The starting design was a 118-residue nanobody set against the Spo0A C-terminal domain-containing protein from Eubacteriales. No experiments were involved: structures and binding effects alike were computational predictions. Numbering runs sequentially along each chain, without an antibody scheme.

Target: MMTNKIYGLLSSLGITANYAGFFYVADAVSMAFSDTGNLLLVTKRLYPQIAKRYNTSAKNVERNIRTIINVAWENNPQLLVDLAQNPLPCKPTPSEFIAILTISLLHSESA

Starting nanobody: QVQLQESGGGLVQAGGSLRLSCAASAALFSGNSMGWYRQAPGKERAAAAAAYADGGTDAADSVKGRFTISRDNAKNTVYLQMNSLKPEDTAVYYCAALSVTGLPRMYWGQGTQVTVSS

Here is the predicted structure of the unmutated complex.
Amino acid sequence: MMTNKIYGLLSSLGITANYAGFFYVADAVSMAFSDTGNLLLVTKRLYPQIAKRYNTSAKNVERNIRTIINVAWENNPQLLVDLAQNPLPCKPTPSEFIAILTISLLHSESA
Amino acid sequence: QVQLQESGGGLVQAGGSLRLSCAASAALFSGNSMGWYRQAPGKERAAAAAAYADGGTDAADSVKGRFTISRDNAKNTVYLQMNSLKPEDTAVYYCAALSVTGLPRMYWGQGTQVTVSS
Repeated sequence: MMTNKIYGLLSSLGITANYAGFFYVADAVSMAFSDTGNLLLVTKRLYPQIAKRYNTSAKNVERNIRTIINVAWENNPQLLVDLAQNPLPCKPTPSEFIAILTISLLHSESA
Repeated sequence: QVQLQESGGGLVQAGGSLRLSCAASAALFSGNSMGWYRQAPGKERAAAAAAYADGGTDAADSVKGRFTISRDNAKNTVYLQMNSLKPEDTAVYYCAALSVTGLPRMYWGQGTQVTVSS
């Protein structure tokens, strides 16, 4: 089940359901897995829907996702580099982070 | 080998217009969503506009009404028409394509500089 794979990936990065961004990222990755065009402009295609679902603003969704990225970068930056299959000279942006997770899951499902 | 090639950048006065072009290989262009991104000095790269495979388009709120993305399928080219330019639009503009055939991957151009002077 895709949801369990997303949760497992976030857990590997040191992220738990204590963070609101845990659920925001999981929803973002699930939506992008279903339609990869969603990755091109997350502020139009992902954040508004997530914000509506959790009764919050798109700015708050992005802020909480950035917190998640900080945690992941501090806890296991090598896993992010491995998932990206490219050097990451610095912390990824929210759209890059969502893309890294989504594309990694797409690769594992096509095997 | 070059799969995405941007052109049309340059120096322009505030209030002016500029059109960016992105020539893509036929394989990368066909059936894939394309976008324009920009990175201003000291900022992270952010999406400006997207042209989806289904024919829809979006623009970021910061450029909505001023920037228009379009596709020319005959030339495998995506355009970004930028009107009413402001100094804050100064950035390196990148073309990108999201390929979903085979192993999904994001492809990036080398970027073209746009400088808007007051």

The nanobody gathered Ser33, Tyr37, Ala50, Tyr52 and Met106 around the target's Leu40. Its framework residues Glu44 and Asp61 formed salt bridges with target Arg66 and Lys44, respectively. In CDR3, Leu98 and Val100 met target Thr36, while Leu103 and Pro104 lay against target His107. Each step made substitutions in the incumbent, the best design up to then.

## Step 1: V100T

The V100T variant was predicted to bind more strongly than the starting design and became the incumbent. In CDR3, Val100 had rested against target Thr36, which the similarly shaped but polar threonine only grazed. Binder Leu98 gained contact with target Leu40 as Met106 lost it, so the benefit may have come from the loop resettling.

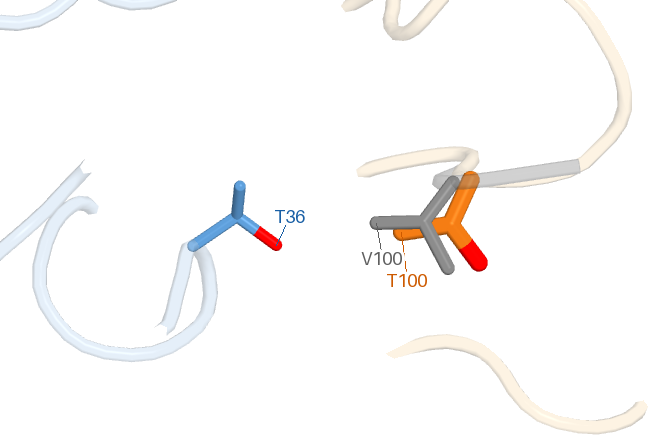
V100T beside target Thr36, with the old side chain gray, the new one orange and target residues blue. Each close-up shows one of several predicted models, with close polar atoms joined by dashes; the text goes by what most predictions agree on, which may be fewer bonds.

## Step 2: Y52R

Against the incumbent, Y52R came out far worse in the prediction. Tyr52, in CDR2, had lain against target Gly37 and Arg45; with arginine, no reliable complex emerged. Trading a flat ring for a flexible cation beside Arg45 plausibly cost both fit and charge compatibility.

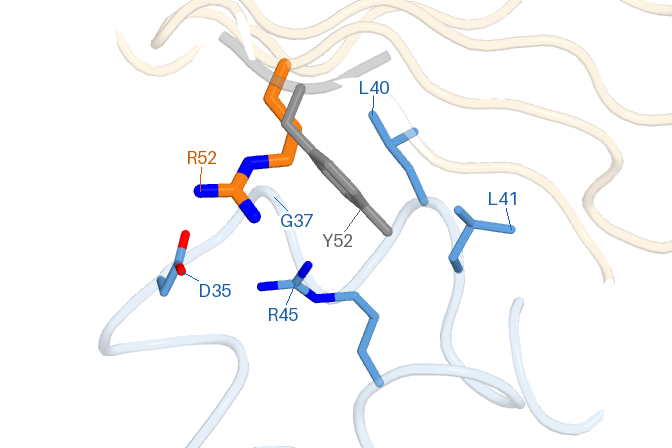
Y52R with target Gly37, Leu40 and Arg45.

## Step 3: Y52E/L103R

Y52E/L103R was a large regression in predicted binding. It removed the ring from target Gly37 and Arg45 and the CDR3 leucine from target His107, and the pose became uncertain. An acid near Arg45 might seem attractive, but its effect could not be separated from that of L103R.

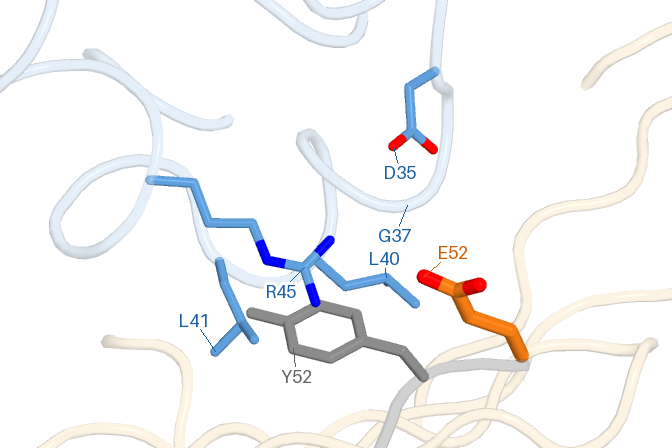
Y52E with target Gly37, Leu40 and Arg45.

## Step 4: L103D/P104A

With L103D/P104A, the nanobody was expected to bind more strongly, and both substitutions were kept. Asp103 only brushed target Gln85 and His107. Ala104 gave up the proline's packing against Leu106 and His107 but retained the backbone hydrogen bond to His107. Binder Arg105 gained a hydrogen bond to target Asn86, perhaps because the loop was freer, though neither substitution could be credited alone.

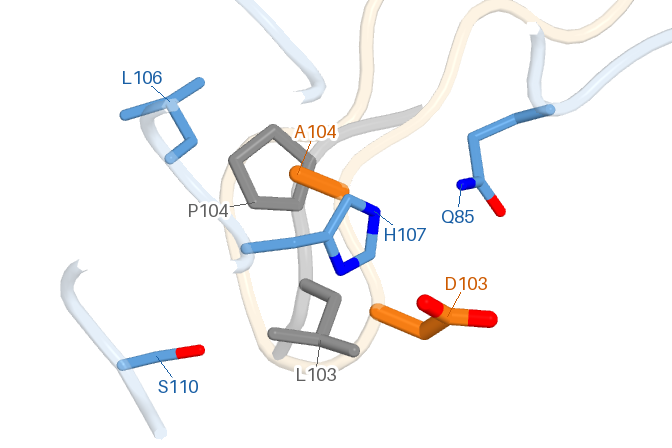
L103D/P104A with target Gln85, Leu106 and His107.

## Step 5: L98W

Predicted binding of the L98W variant was far weaker than the incumbent's. Leu98 had nestled against target Thr36, Leu39 and Leu40, and tryptophan left no dependable pose. The indole was probably too bulky for that hydrophobic patch.

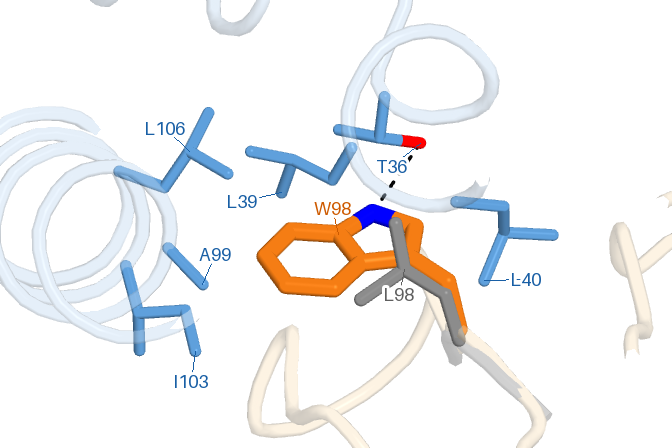
L98W with target Thr36, Leu39 and Leu40.

## Step 6: M34F/Y52W

M34F/Y52W compared very poorly with the incumbent in the calculation. Met34, in CDR1, had only skimmed target Leu40, while Tyr52 covered Gly37 and Arg45. The variant could not be placed with confidence. Position 52 stayed aromatic, but either larger side chain could have disturbed the fit.

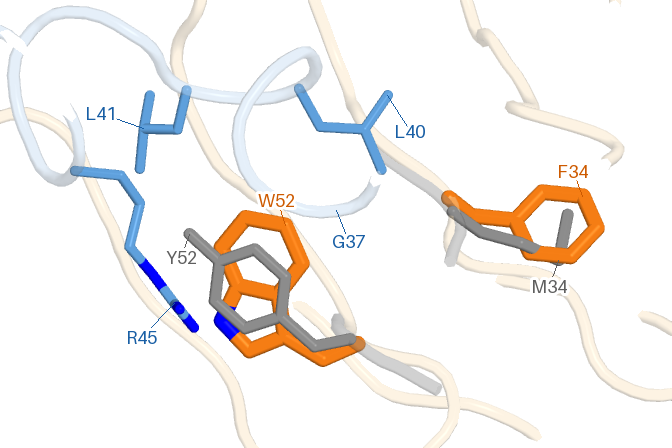
M34F/Y52W with target Gly37, Leu40 and Arg45.

## Step 7: D58A

D58A brought a steep fall in predicted binding. Asp58, in CDR2, had touched target Lys44, and with alanine the model found no settled arrangement. The carboxylate probably complemented the basic patch formed by Lys44 and Arg45.

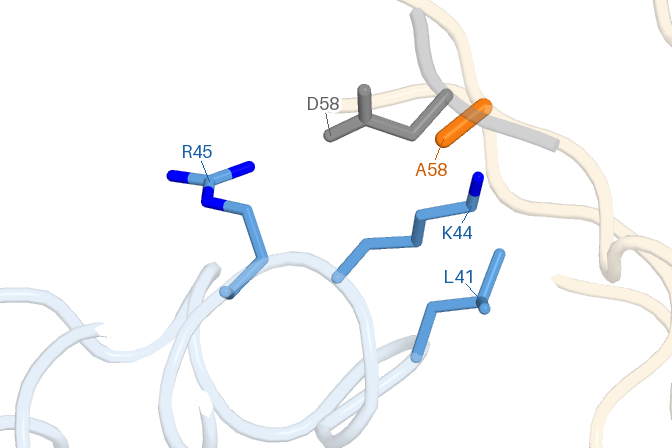
D58A with target Leu41, Lys44 and Arg45.

## Step 8: S99V

Given S99V, the nanobody was predicted to bind far more strongly, making this the new incumbent. Neither serine nor valine at this CDR3 position held a lasting contact with the target. Elsewhere, binder Tyr52 gained a hydrogen bond to target Arg45, and Asp58 lost its packing against Lys44. The β-branched valine may have steadied the loop, but the contacts did not explain so large a gain.

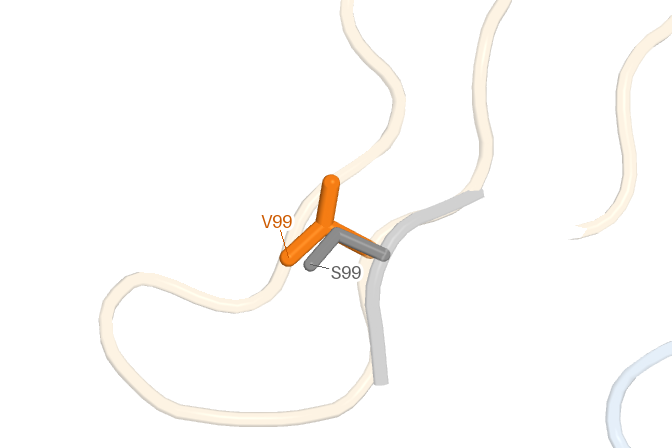
S99V, with no target residue close enough to be drawn.

## Step 9: S33F/R105Y

The S33F/R105Y variant's computed binding was far below the incumbent's. Ser33, in CDR1, had sat against target Leu40. Arg105, in CDR3, had lain along target Gln85, hydrogen-bonding to its backbone and to Asn86. No trustworthy pose remained; crowding at Leu40, loss of the arginine's bonds, or both could have been responsible.

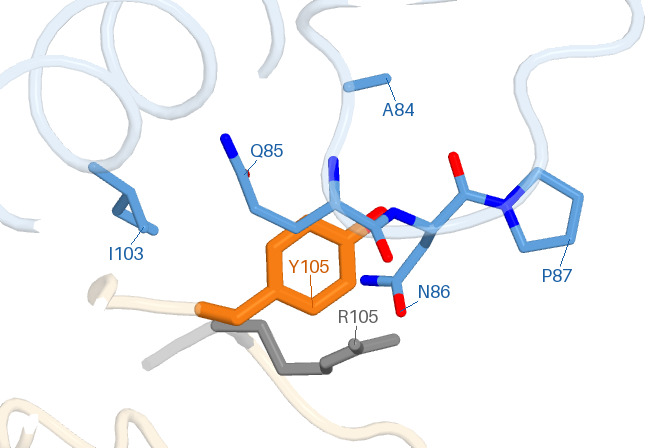
R105Y, with the variant laid onto the earlier design's pose, near target Gln85 and Asn86.

## Step 10: Y52Q/A104N

Relative to the incumbent, Y52Q/A104N was predicted to be much worse, and its placement was unresolved. Glutamine can hydrogen-bond, as Tyr52 did to target Arg45, but offers no ring to cover Gly37. Ala104 had bonded to target His107 through its backbone, which asparagine might have perturbed.

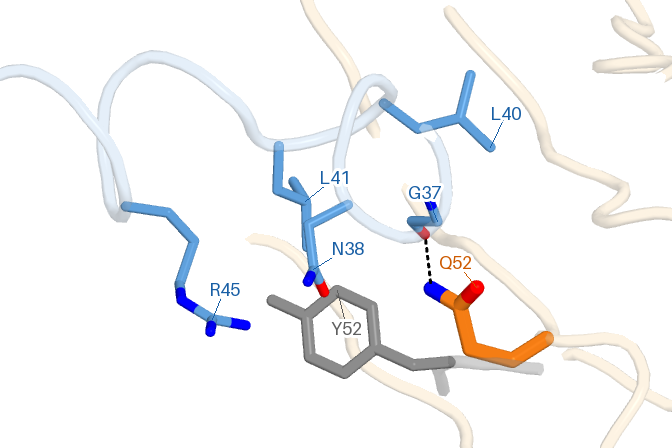
Y52Q with target Gly37, Leu40 and Arg45.

## Step 11: A53P/T100V

A53P/T100V was a major setback in modelled binding. Position 53, in CDR2, made no persistent contact either way, and Val100 met target Thr36 and Leu106 as threonine had. Binder Met106 returned to target Leu40, while Arg105 lost its bond to Asn86. The Met106 shift reversed that of step 1, consistent with position 100 influencing the loop, although the proline may also have contributed.

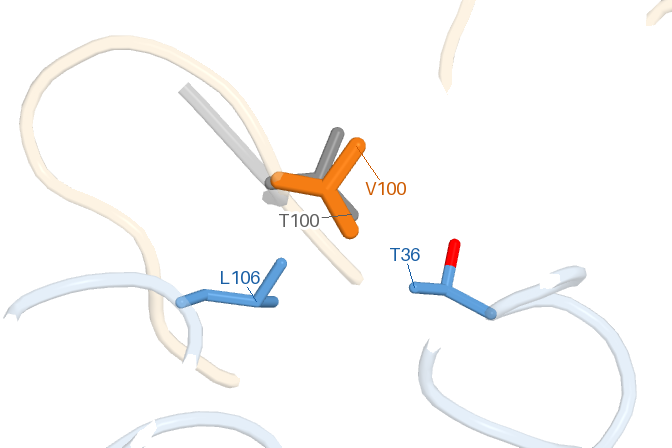
T100V with target Thr36 and Leu106.

## Step 12: R105V

With R105V alone, the nanobody was expected to bind far less strongly. No credible pose survived the change. Valine has neither the reach nor the side-chain donors to bond with target Gln85 and Asn86, suggesting that the arginine anchored this edge of the interface.

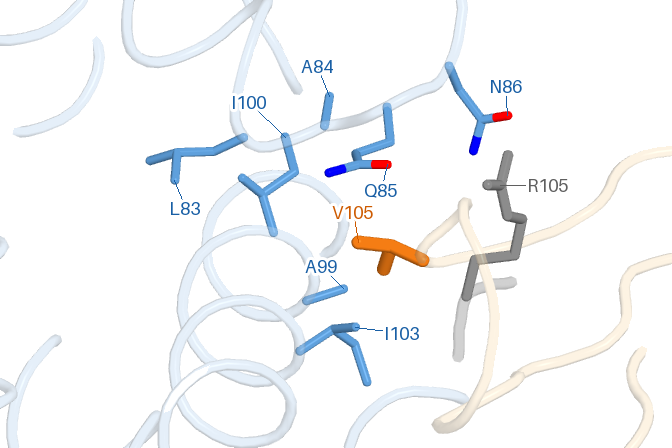
R105V with target Gln85, Asn86 and Ile103.

## Step 13: S33R

The S33R variant was predicted to bind much more weakly than the incumbent. Whereas Ser33 had adjoined target Leu40, the arginine hydrogen-bonded to target Tyr7 and Tyr54 and leaned on Phe23 and Tyr54. These contacts belonged to a different pose, probably because the original site had no room for a long, charged side chain.

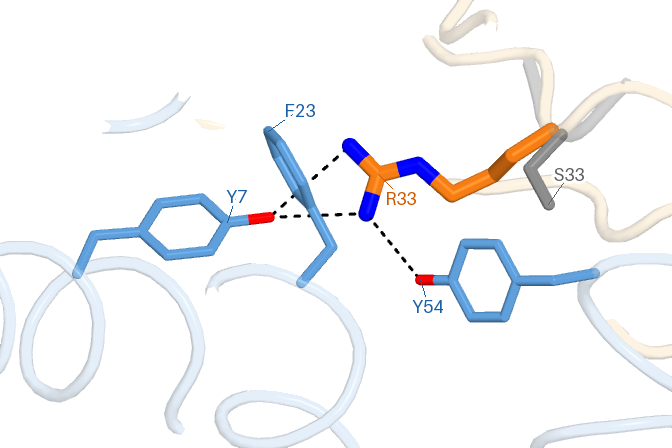
S33R, with the old binder laid onto the new pose, near target Tyr7, Phe23 and Tyr54.

## Step 14: S33V/A59F

S33V/A59F fared far worse than the incumbent in the prediction, with no well-defined complex. Valine added branching where Ser33 met target Leu40, and phenylalanine added bulk where Ala59, in CDR2, had been marginally close to Leu41 and Lys44. Either could have been at fault.

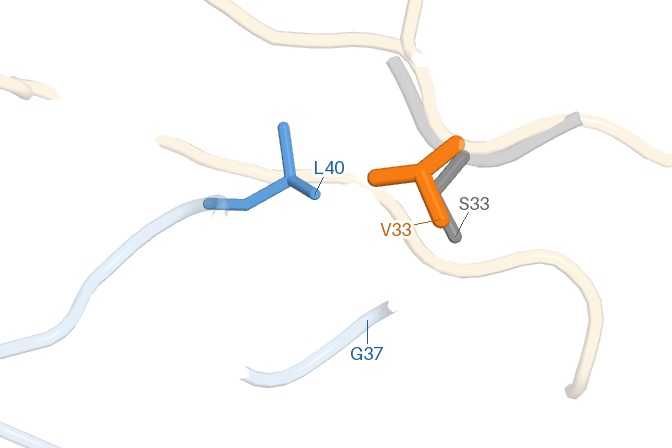
S33V, with the variant laid onto the earlier design's pose, near target Gly37 and Leu40.

## Step 15: Y52R

Y52R, now in the incumbent carrying Val99, was again a large predicted regression. This time the tyrosine's hydrogen bond to target Arg45 was at stake as well as its packing there and at Gly37. The pose was again indeterminate, supporting a preference for tyrosine.

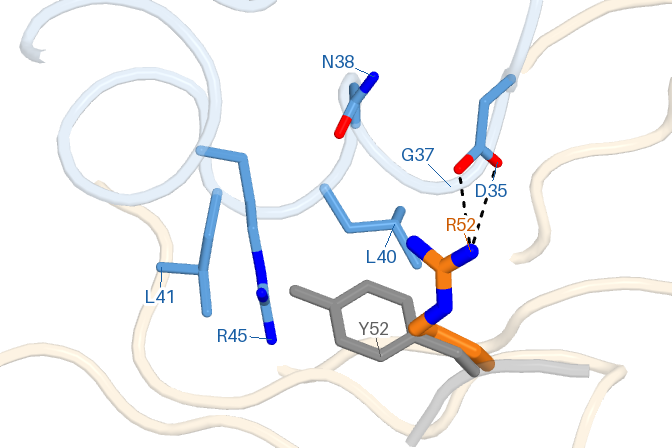
Y52R with target Gly37, Asn38 and Arg45.

## Step 16: L98I/R105E

With L98I/R105E, binding was expected to be far weaker. Ile98 preserved the contacts with target Thr36, Leu39 and Leu40, but Glu105 merely grazed Gln85, Ile103 and His107, without the arginine's hydrogen bonds. Added packing of binder Tyr52, Asp58 and Ala104 against target Leu40, Lys44 and Leu106, respectively, did not compensate. Step 12 made R105E the likelier cause, without clearing L98I.

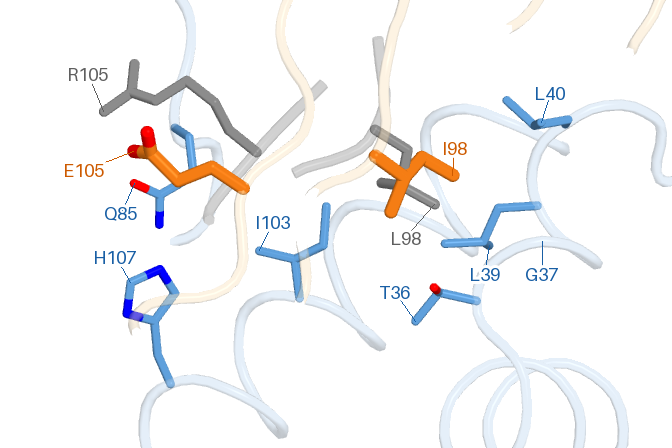
L98I/R105E with target Thr36, Leu39, Leu40 and Gln85.

## Step 17: A59E

The A59E variant's predicted binding was about level with the incumbent's, and it was not adopted. Like alanine, glutamate made only glancing contact with target Leu41 and Lys44. It formed no salt bridge, which may be why the extra charge brought no clear benefit.

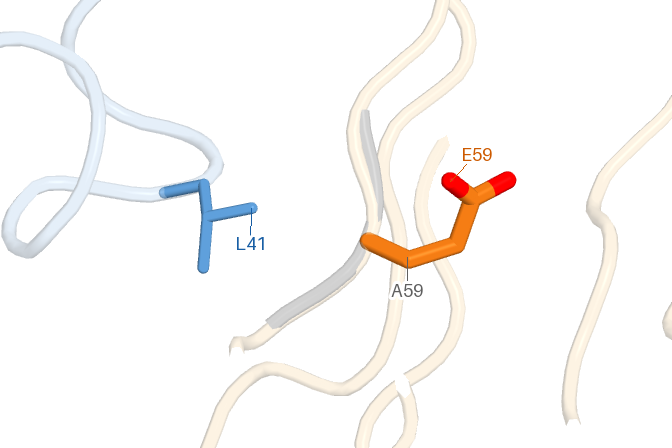
A59E beside target Leu41.

## Step 18: L98Q/D103L

L98Q/D103L was computed to be far worse than the incumbent and gave no convincing pose. Glutamine replaced the leucine facing target Thr36, Leu39 and Leu40, while leucine returned where Asp103 had lightly touched His107. A polar amide seems ill-suited to that hydrophobic patch, but the two effects were not separated.

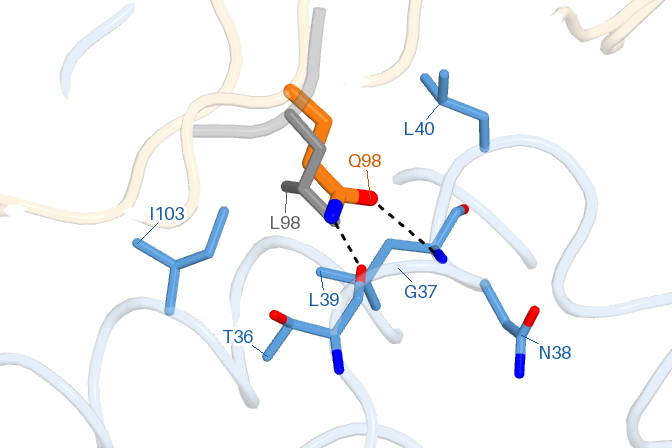
L98Q with target Thr36, Leu39 and Leu40.

## What the target wants

The best design was the step 8 variant, S99V/V100T/L103D/P104A, predicted to bind far better than the start, with a confidently modelled interface.

Final nanobody: QVQLQESGGGLVQAGGSLRLSCAASAALFSGNSMGWYRQAPGKERAAAAAAYADGGTDAADSVKGRFTISRDNAKNTVYLQMNSLKPEDTAVYYCAALVTTGDARMYWGQGTQVTVSS

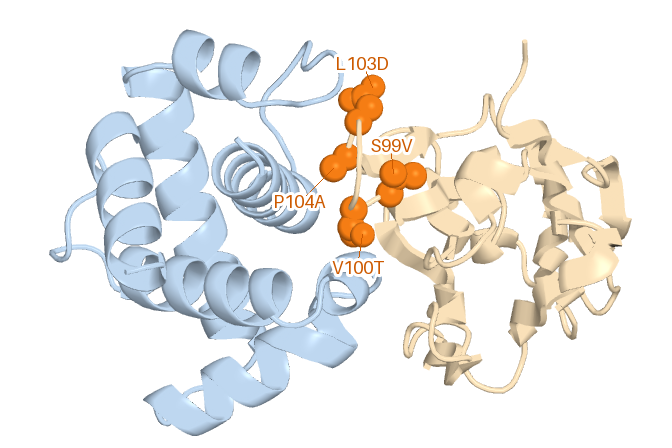
The final complex, with the target pale blue, the binder pale orange and side chains differing from the start as orange spheres.

The predictions favored a close fit around target Leu40, with a small serine at binder position 33 and leucine at 98, which also met Thr36 and Leu39. At 52 they favored tyrosine, covering target Gly37 and hydrogen-bonding to Arg45. Acids complemented the target's basic residues: in the final model, binder Asp58 paired with Arg45, Asp61 with Lys44 and Glu44 with Arg66, though only Asp58 was tested.

In CDR3, the predictions favored arginine at 105 for bonding to target Gln85 and Asn86, valine at 99 despite its lack of steady contact, threonine at 100, and Asp103 with Ala104 as a pair, preserving the backbone bond to target His107. They argued against added bulk at 33 or 98, replacing Tyr52 or Arg105, and removing the acid at 58.